Designing an antibody Fv against a HicA toxin

The target is a bacterial addiction module toxin of the HicA family: MPKLPHISGREAVRALQKLGFEVARQKGSHIVMKRGSDGCVVPNHPEIKTGTLAGVLRQAGVSADEFIAAL

The starting Fv, with heavy (H:) and light (L:) chains each numbered sequentially: VH: EVKLVESEGGLVQPGSSMKFSCTASGFTFEEDNMAWVRQVPGKGLEWVANINVVIDDDDYLDSLKSRFIISRDNAKNILYLQMSSLKSEDTATYYCARIRRKLGIDYWGQGTTLTVSS VL: DIVMTQSQKFMSTSVGDRVSVTCKASQNVLNFLAWYQQKPGQSPKALIYSASTRLSGVPDRFTGSGSGTDFTLTINNVQSEDLAYFCQQSLSTSYTFGGGTKLEIK

The predicted pose of the binder on its target:
Amino acid sequence: MPKLPHISGREAVRALQKLGFEVARQKGSHIVMKRGSDGCVVPNHPEIKTGTLAGVLRQAGVSADEFIAAL
Amino acid sequence: EVKLVESEGGLVQPGSSMKFSCTASGFTFEEDNMAWVRQVPGKGLEWVANINVVIDDDDYLDSLKSRFIISRDNAKNILYLQMSSLKSEDTATYYCARIRRKLGIDYWGQGTTLTVSS
Amino acid sequence: DIVMTQSQKFMSTSVGDRVSVTCKASQNVLNFLAWYQQKPGQSPKALIYSASTRLSGVPDRFTGSGSGTDFTLTINNVQSEDLAYFCQQSLSTSYTFGGGTKLEIK
Repeated sequence: MPKLPHISGREAVRALQKLGFEVARQKGSHIVMKRGSDGCVVPNHPEIKTGTLAGVLRQAGVSADEFIAAL
Repeated sequence: EVKLVESEGGLVQPGSSMKFSCTASGFTFEEDNMAWVRQVPGKGLEWVANINVVIDDDDYLDSLKSRFIISRDNAKNILYLQMSSLKSEDTATYYCARIRRKLGIDYWGQGTTLTVSS
Repeated sequence: DIVMTQSQKFMSTSVGDRVSVTCKASQNVLNFLAWYQQKPGQSPKALIYSASTRLSGVPDRFTGSGSGTDFTLTINNVQSEDLAYFCQQSLSTSYTFGGGTKLEIK
């Protein structure tokens, strides 16, 4: 598994949008995203812990390679 | 073995309400997205509604949103479709469907027929 | 909503032929495209997902290709039971289907 970068919630959202996700709504400090039947919840923090980001990608069904290529 | 079994269909008059159920077995029901799809005679397949378990959200065909409600009972492994103010154009075979990530629909029920006629 | 168009409603063919069923999306759906087969009196059956990946148990005579807006289901060695095919986009939450293509076997 490639090493995930230290990025912001907004950067993660932008990368996921390039992969076809859309912002569905914001619930507090969390951004809910959809892509058809896929979904994920991104913490809107200045820096997402890499473990948390890995969890977001698993939830979304997005590989680390695929995500990094969309940054 | 995955099974999706829809409740019995029927003949109803316009303006009536009806509720379909779909009993699921052979998989962890609460973990999967579920949908209702209908096939209108002479037309084709239409997505009616779905539940997204990851983000706890429902999607509907825009024209049906005011009259149809999708819901589920995870304790009983049942998916529901509540239909109200039924019209003749709602006449169709309704399929319960399981959605898998990236697969779209991988299992379809046998279908149940609703006829809305005066 | 993303409109899925199967411009050929009916196609005449013979057992053993190779046919191509086309599907066009009104906007880019990446590879989020599925194909379904429906035989008379049966519910639809999933054949292809992600534009080109066959589901387990689907014969290799079914081949999906394309991406973006233009997609093709190629059916080699057409059988007498091959009847109707539908495409569906799964990128957006409207999950729209094509109108279907029915094979008329002669």

Every structure and every effect on binding described here is computed, not measured.

(1) Problem: Does the L:Leu30→Ile design gain or lose affinity for the target? Solution: Neither; predicted affinity is about the same. Either side chain at this CDR-L1 position only grazes target Leu19 and Gly20, so moving the branch point probably matters little. The starting Fv remains the working design.

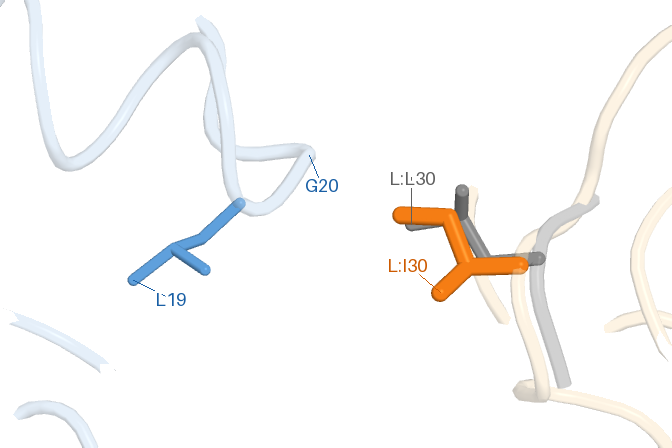
L:Leu30→Ile beside target Leu19 and Gly20, with the old side chain gray, the new one orange and target residues blue. Each close-up shows one of several predicted models, with close polar atoms joined by dashes; some don't hold up in repeat predictions, and the text doesn't count them.

(2) Problem: What does H:Asn52→Glu/H:Asp57→Gly/L:Thr93→Lys do to the strength of the complex? Solution: It weakens the predicted complex greatly, leaving no reliable binding arrangement. In CDR-H2, H:Asn52 had hydrogen-bonded to the target's Ser37 backbone, and H:Asp57 had formed salt bridges with target Arg25 and Lys34. L:Thr93 had rested against target Gly36. Removing an acid and adding a lysine near this basic patch may hurt, but the changes cannot be judged separately.

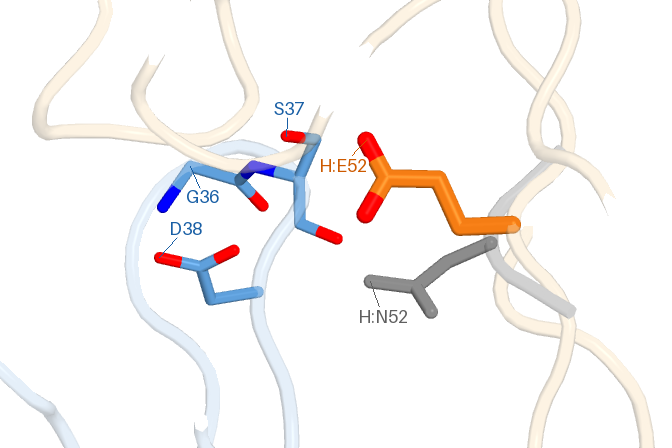
H:Asn52→Glu, laid onto the working design's pose, with target Gly36, Ser37 and Asp38.

(3) Problem: Any binding penalty from L:Ser92→Ile? Solution: None is predicted, and no bonus either. This CDR-L3 serine brushes target Gly36, while isoleucine finds no lasting partner. Nearby packing on target Gly20 and Gly36 is lost, perhaps offset by a new backbone hydrogen bond from H:Lys102 to target Asp38.

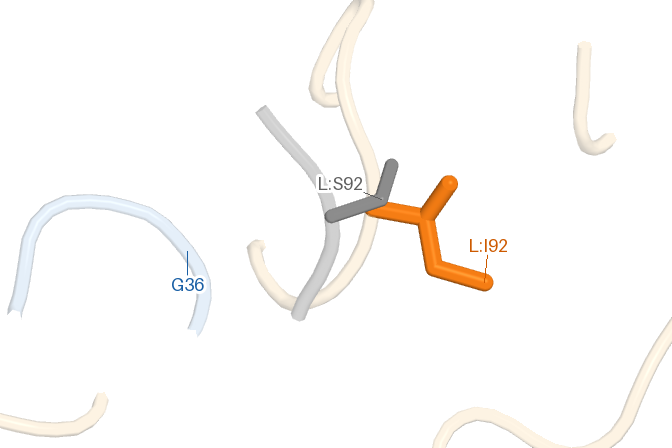
L:Ser92→Ile with target Gly36.

(4) Problem: Does L:Phe32→Met sacrifice binding strength? Solution: No, computed strength is preserved. Methionine lies against target Arg35 as the CDR-L1 phenylalanine does, suggesting that this contact needs no aromatic ring.

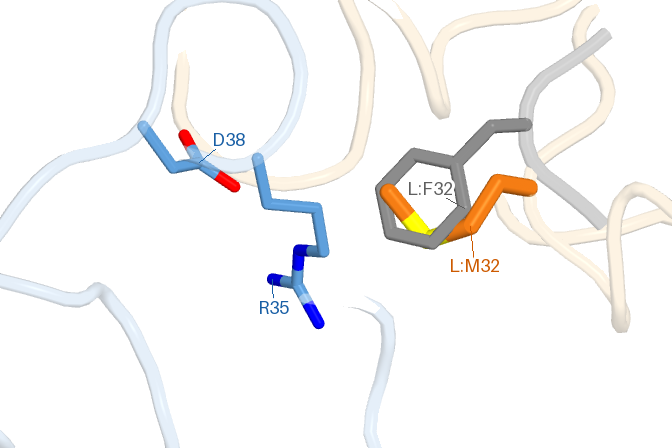
L:Phe32→Met with target Arg35 and Asp38.

(5) Problem: Tell me whether L:Ser92→Met gains or loses affinity. Solution: Neither, by prediction. Like isoleucine, methionine gives up the faint touch on target Gly36 without settling elsewhere on the target. Extra hydrophobic bulk seems to have little use here.

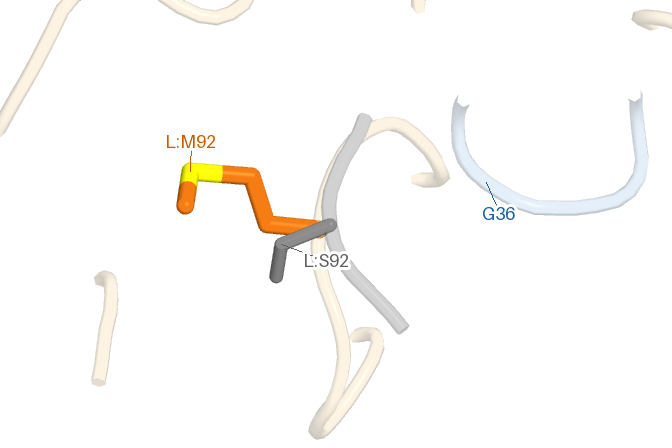
L:Ser92→Met with target Gly36.

(6) Problem: What does H:Arg101→Gly do to the complex? Solution: It weakens it in the model. This CDR-H3 arginine hydrogen-bonds to the backbone of target Arg58 and Gln59, in a helix, and leans on target Gly61. Glycine merely skims target Ser37 and Asp38. Losing the long hydrogen-bond donor likely explains the cost, and arginine stays.

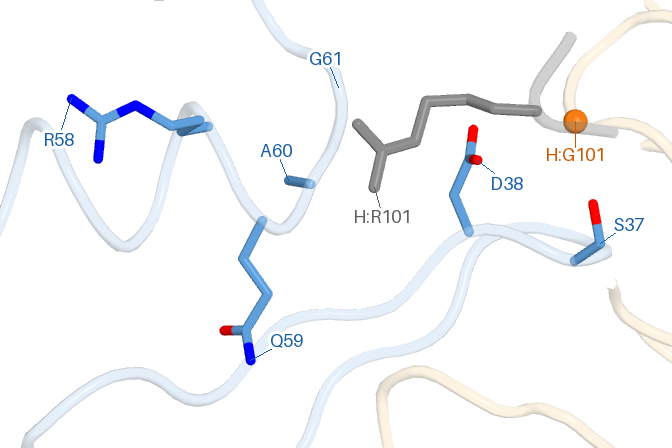
H:Arg101→Gly with target Ser37, Asp38 and Arg58 through Gly61.

(7) Problem: Is there a binding penalty from H:Ile99→Phe? Solution: Neither penalty nor bonus is expected. Both CDR-H3 side chains meet target Ser37. With the ring, H:Asn33 and H:Asn52 lose their hydrogen bonds to that serine's backbone, and L:Thr93 replaces H:Ile55 in packing against target Lys34. The contacts do not explain why the lost bonds cost so little.

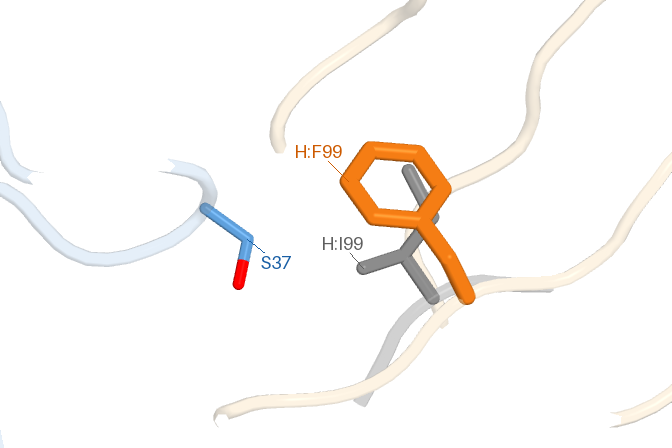
H:Ile99→Phe with target Ser37.

(8) Problem: Does L:Ser90→Leu sacrifice binding strength? Solution: No, predicted strength improves, and this becomes the working design. The CDR-L3 serine only grazes target Gly36, and leucine only grazes target Arg35 and Gly36. Meanwhile L:Thr93 shifts from target Gly36 to Lys34, and CDR-H2 loses some packing on target Val32 and Gly39. Direct contacts hardly account for the gain; leucine may help shape its own loop.

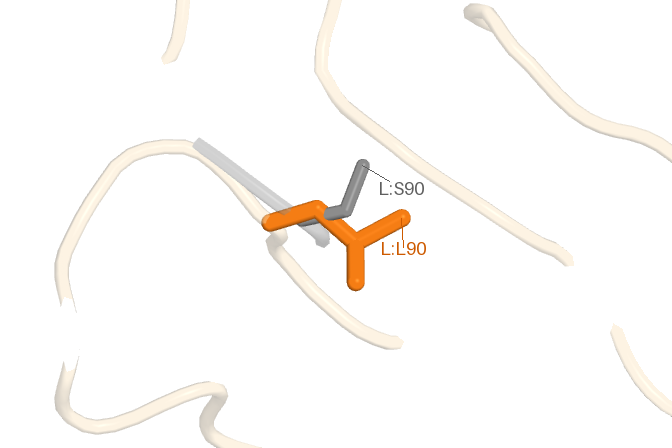
L:Ser90→Leu, with no target residue close enough to draw.

(9) Problem: Does H:Arg101→Asp gain or lose affinity? Solution: It loses a great deal of predicted affinity. In the current working design, the arginine forms a salt bridge with target Asp38 besides bonding to the target's Arg58 and Gln59 backbone. Aspartate replaces these with a backbone hydrogen bond to target Ser37. Placing an acid near target Asp38 plausibly adds repulsion to the loss of reach seen with glycine.

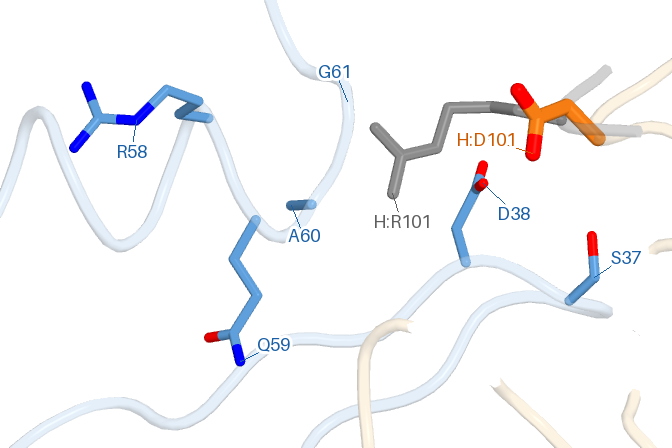
H:Arg101→Asp with target Ser37, Asp38 and Arg58 through Gly61.

(10) Problem: What does H:Ile55→Phe do to the strength of the complex? Solution: It is predicted to weaken it. This CDR-H2 isoleucine sits against Lys34, Gly39 and Cys40 on the target's strands. Phenylalanine trades target Lys34 for Val32, while H:Asn52 loses its bond to target Ser37 and L:Thr93 leaves target Lys34. The ring may be too bulky to fit without disturbing its neighbours.

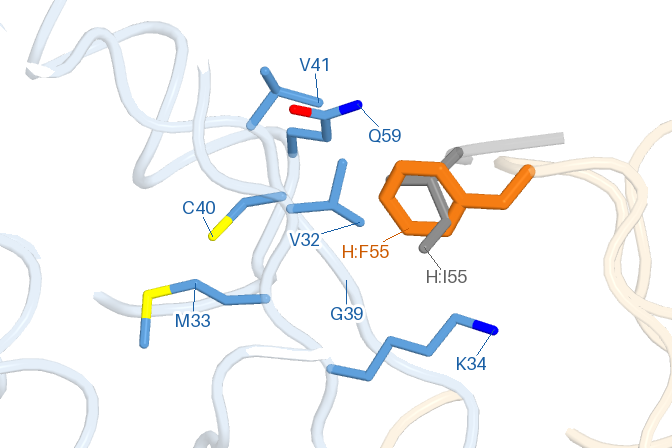
H:Ile55→Phe with target residues including Val32, Lys34, Gly39 and Cys40.

(11) Problem: Any binding penalty from H:Lys102→Gly/L:Phe32→Asn/L:Thr53→Asn? Solution: None; it is a large predicted bonus, and all three changes enter the working design. H:Lys102 only brushes target Arg35, Gly61 and Glu66, whereas glycine bonds through its backbone to target Asp38. L:Asn32 replaces packing on target Arg35 with a hydrogen bond. The CDR-L2 position, L:53, has no stable target contact either way. Elsewhere, packing is gained on target Leu19, Gly39 and Gln59, though some CDR-H2 contacts lapse. Removing a positive charge near target Arg35 and offering it a polar partner makes chemical sense, but no single change can take the credit.

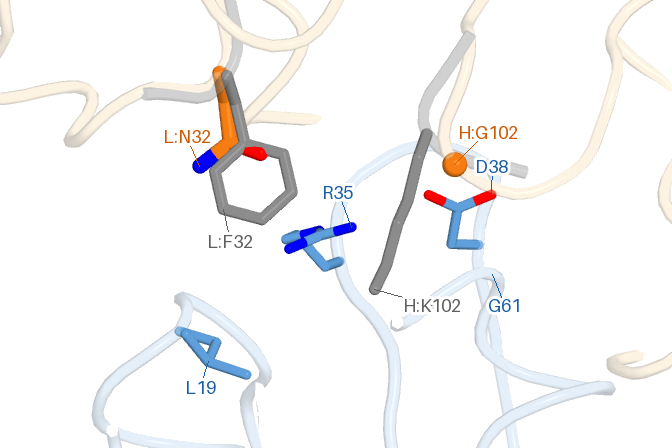
H:Lys102→Gly/L:Phe32→Asn, with the old binder laid onto the new pose, beside target Leu19, Arg35, Asp38 and Gly61.

(12) Problem: Does H:Ile105→Met sacrifice binding strength? Solution: Yes, computed strength falls, so isoleucine stays. Neither side chain at this CDR-H3 position holds on to the target, and the only new contact is H:Asn52 against target Ser37. The contacts leave this loss unexplained.

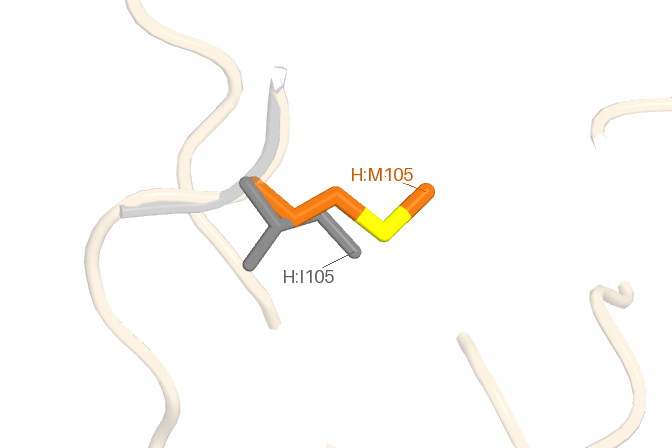
H:Ile105→Met, with no target residue close enough to draw.

(13) Problem: Tell me whether H:Asn52→Tyr/H:Ile55→Glu/H:Asp59→Gln gains or loses affinity. Solution: Predicted affinity drops sharply, and the Fv can no longer be placed reliably on the target. The changes put a large ring beside target Lys34 and Ser37, introduce a charge where isoleucine covers target Val32, Lys34 and Gly39, and neutralize a salt-bridge partner of target Lys34. Any of these could contribute, and none is kept.

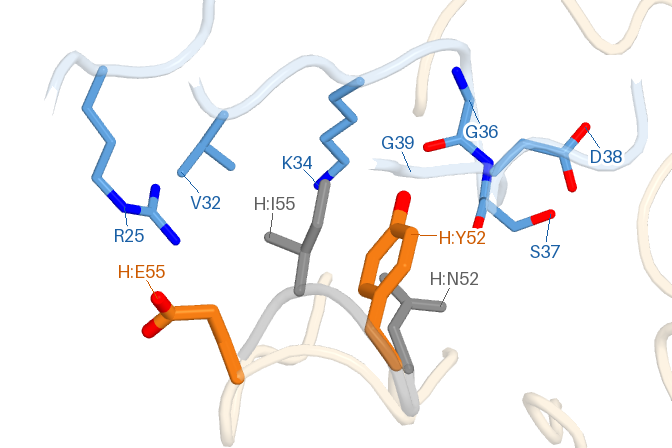
H:Asn52→Tyr/H:Ile55→Glu, laid onto the working design's pose, with target residues including Val32, Lys34, Ser37 and Gly39.

(14) Problem: What does L:Tyr95→Leu do to the complex? Solution: It strengthens the modelled complex and joins the working design. Leucine keeps the CDR-L3 tyrosine's packing against target Gly36 and Ser37 but cannot hydrogen-bond to their backbone. H:Asn52 regains its bond to the target's Ser37 backbone and H:Asp57 its salt bridge with target Lys34, although some packing on target Arg35 and Gly39 goes. The smaller side chain may let the target loop settle toward CDR-H2.

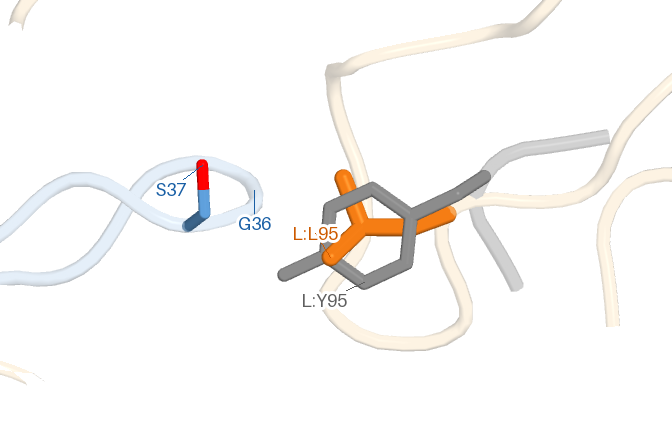
L:Tyr95→Leu with target Gly36 and Ser37.

(15) Problem: Any binding penalty from H:Ile99→Leu? Solution: None is computed, nor any bonus. Leucine rests on target Ser37 as isoleucine and phenylalanine do, so this position seems to accept several hydrophobic shapes.

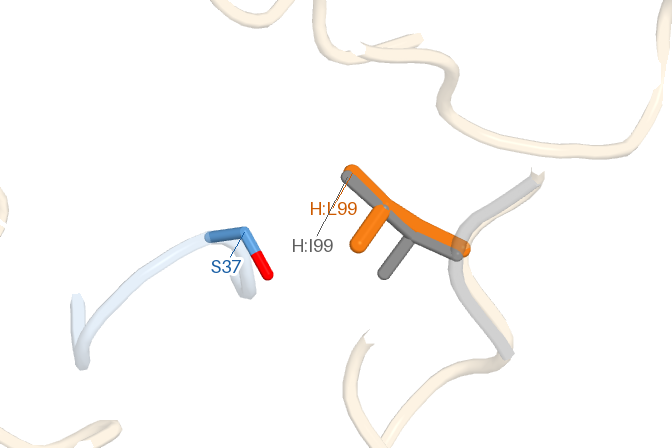
H:Ile99→Leu with target Ser37.

(16) Problem: Does L:Thr93→Asp sacrifice binding strength? Solution: No, predicted strength holds about level. Threonine lightly touches target Lys34 and Gly36, while aspartate forms a salt bridge with that lysine. Because H:Asp57 and H:Asp59 already pair with it, another acid may add little. The working design keeps threonine.

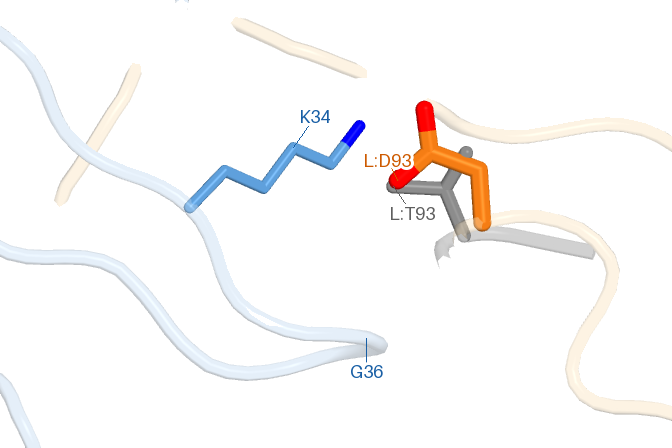
L:Thr93→Asp with target Lys34 and Gly36.

(17) Problem: Does H:Glu30→Ser gain or lose affinity? Solution: Neither; expected affinity is essentially unchanged. This CDR-H1 position makes no persistent target contact with either residue, so its charge probably matters little.

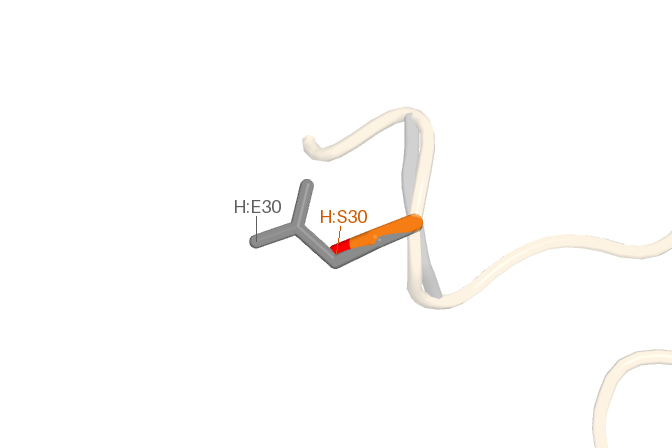
H:Glu30→Ser, with no target residue close enough to draw.

The best design overall carries H:Lys102→Gly/L:Phe32→Asn/L:Thr53→Asn/L:Ser90→Leu/L:Tyr95→Leu. Its interface is modelled with confidence, and it is predicted to bind far better than the start.

Its sequences are: VH: EVKLVESEGGLVQPGSSMKFSCTASGFTFEEDNMAWVRQVPGKGLEWVANINVVIDDDDYLDSLKSRFIISRDNAKNILYLQMSSLKSEDTATYYCARIRRGLGIDYWGQGTTLTVSS VL: DIVMTQSQKFMSTSVGDRVSVTCKASQNVLNNLAWYQQKPGQSPKALIYSASNRLSGVPDRFTGSGSGTDFTLTINNVQSEDLAYFCQQLLSTSLTFGGGTKLEIK

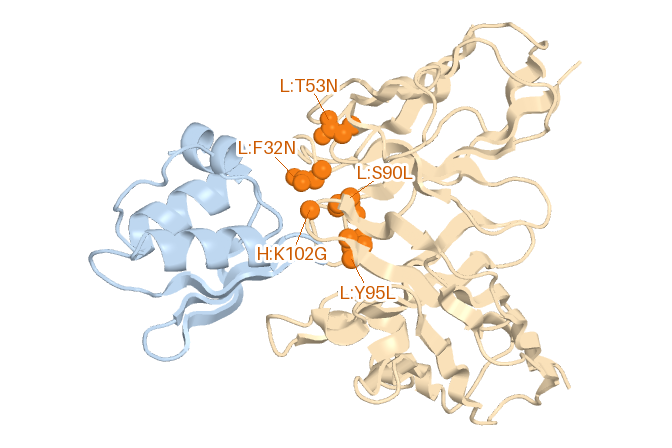
The whole final complex, with the target pale blue, the binder pale orange and side chains that differ from the start as orange spheres.

What does this target want from a binder? The predictions favor a close fit around its Gly36–Ser37 loop. H:Asn33, H:Asn52 and the L:Leu91 backbone supply hydrogen bonds there, while hydrophobic side chains at H:99 and L:95 supply packing, with leucine preferred to tyrosine at L:95. On the target's strands, they favor acids at H:57 and H:59 facing the Arg25 and Lys34 patch, although these were changed only in combinations, and isoleucine over phenylalanine at H:55.

They also favor arginine at H:101, reaching toward target Gln59, and glycine at H:102 taken together with asparagines at L:32 and L:53. Leucine at L:90 and isoleucine at H:105 are preferred despite little or no direct contact. The predictions argue against shortening H:Arg101 to glycine or reversing its charge, and against replacing several contact residues in and around CDR-H2 at once.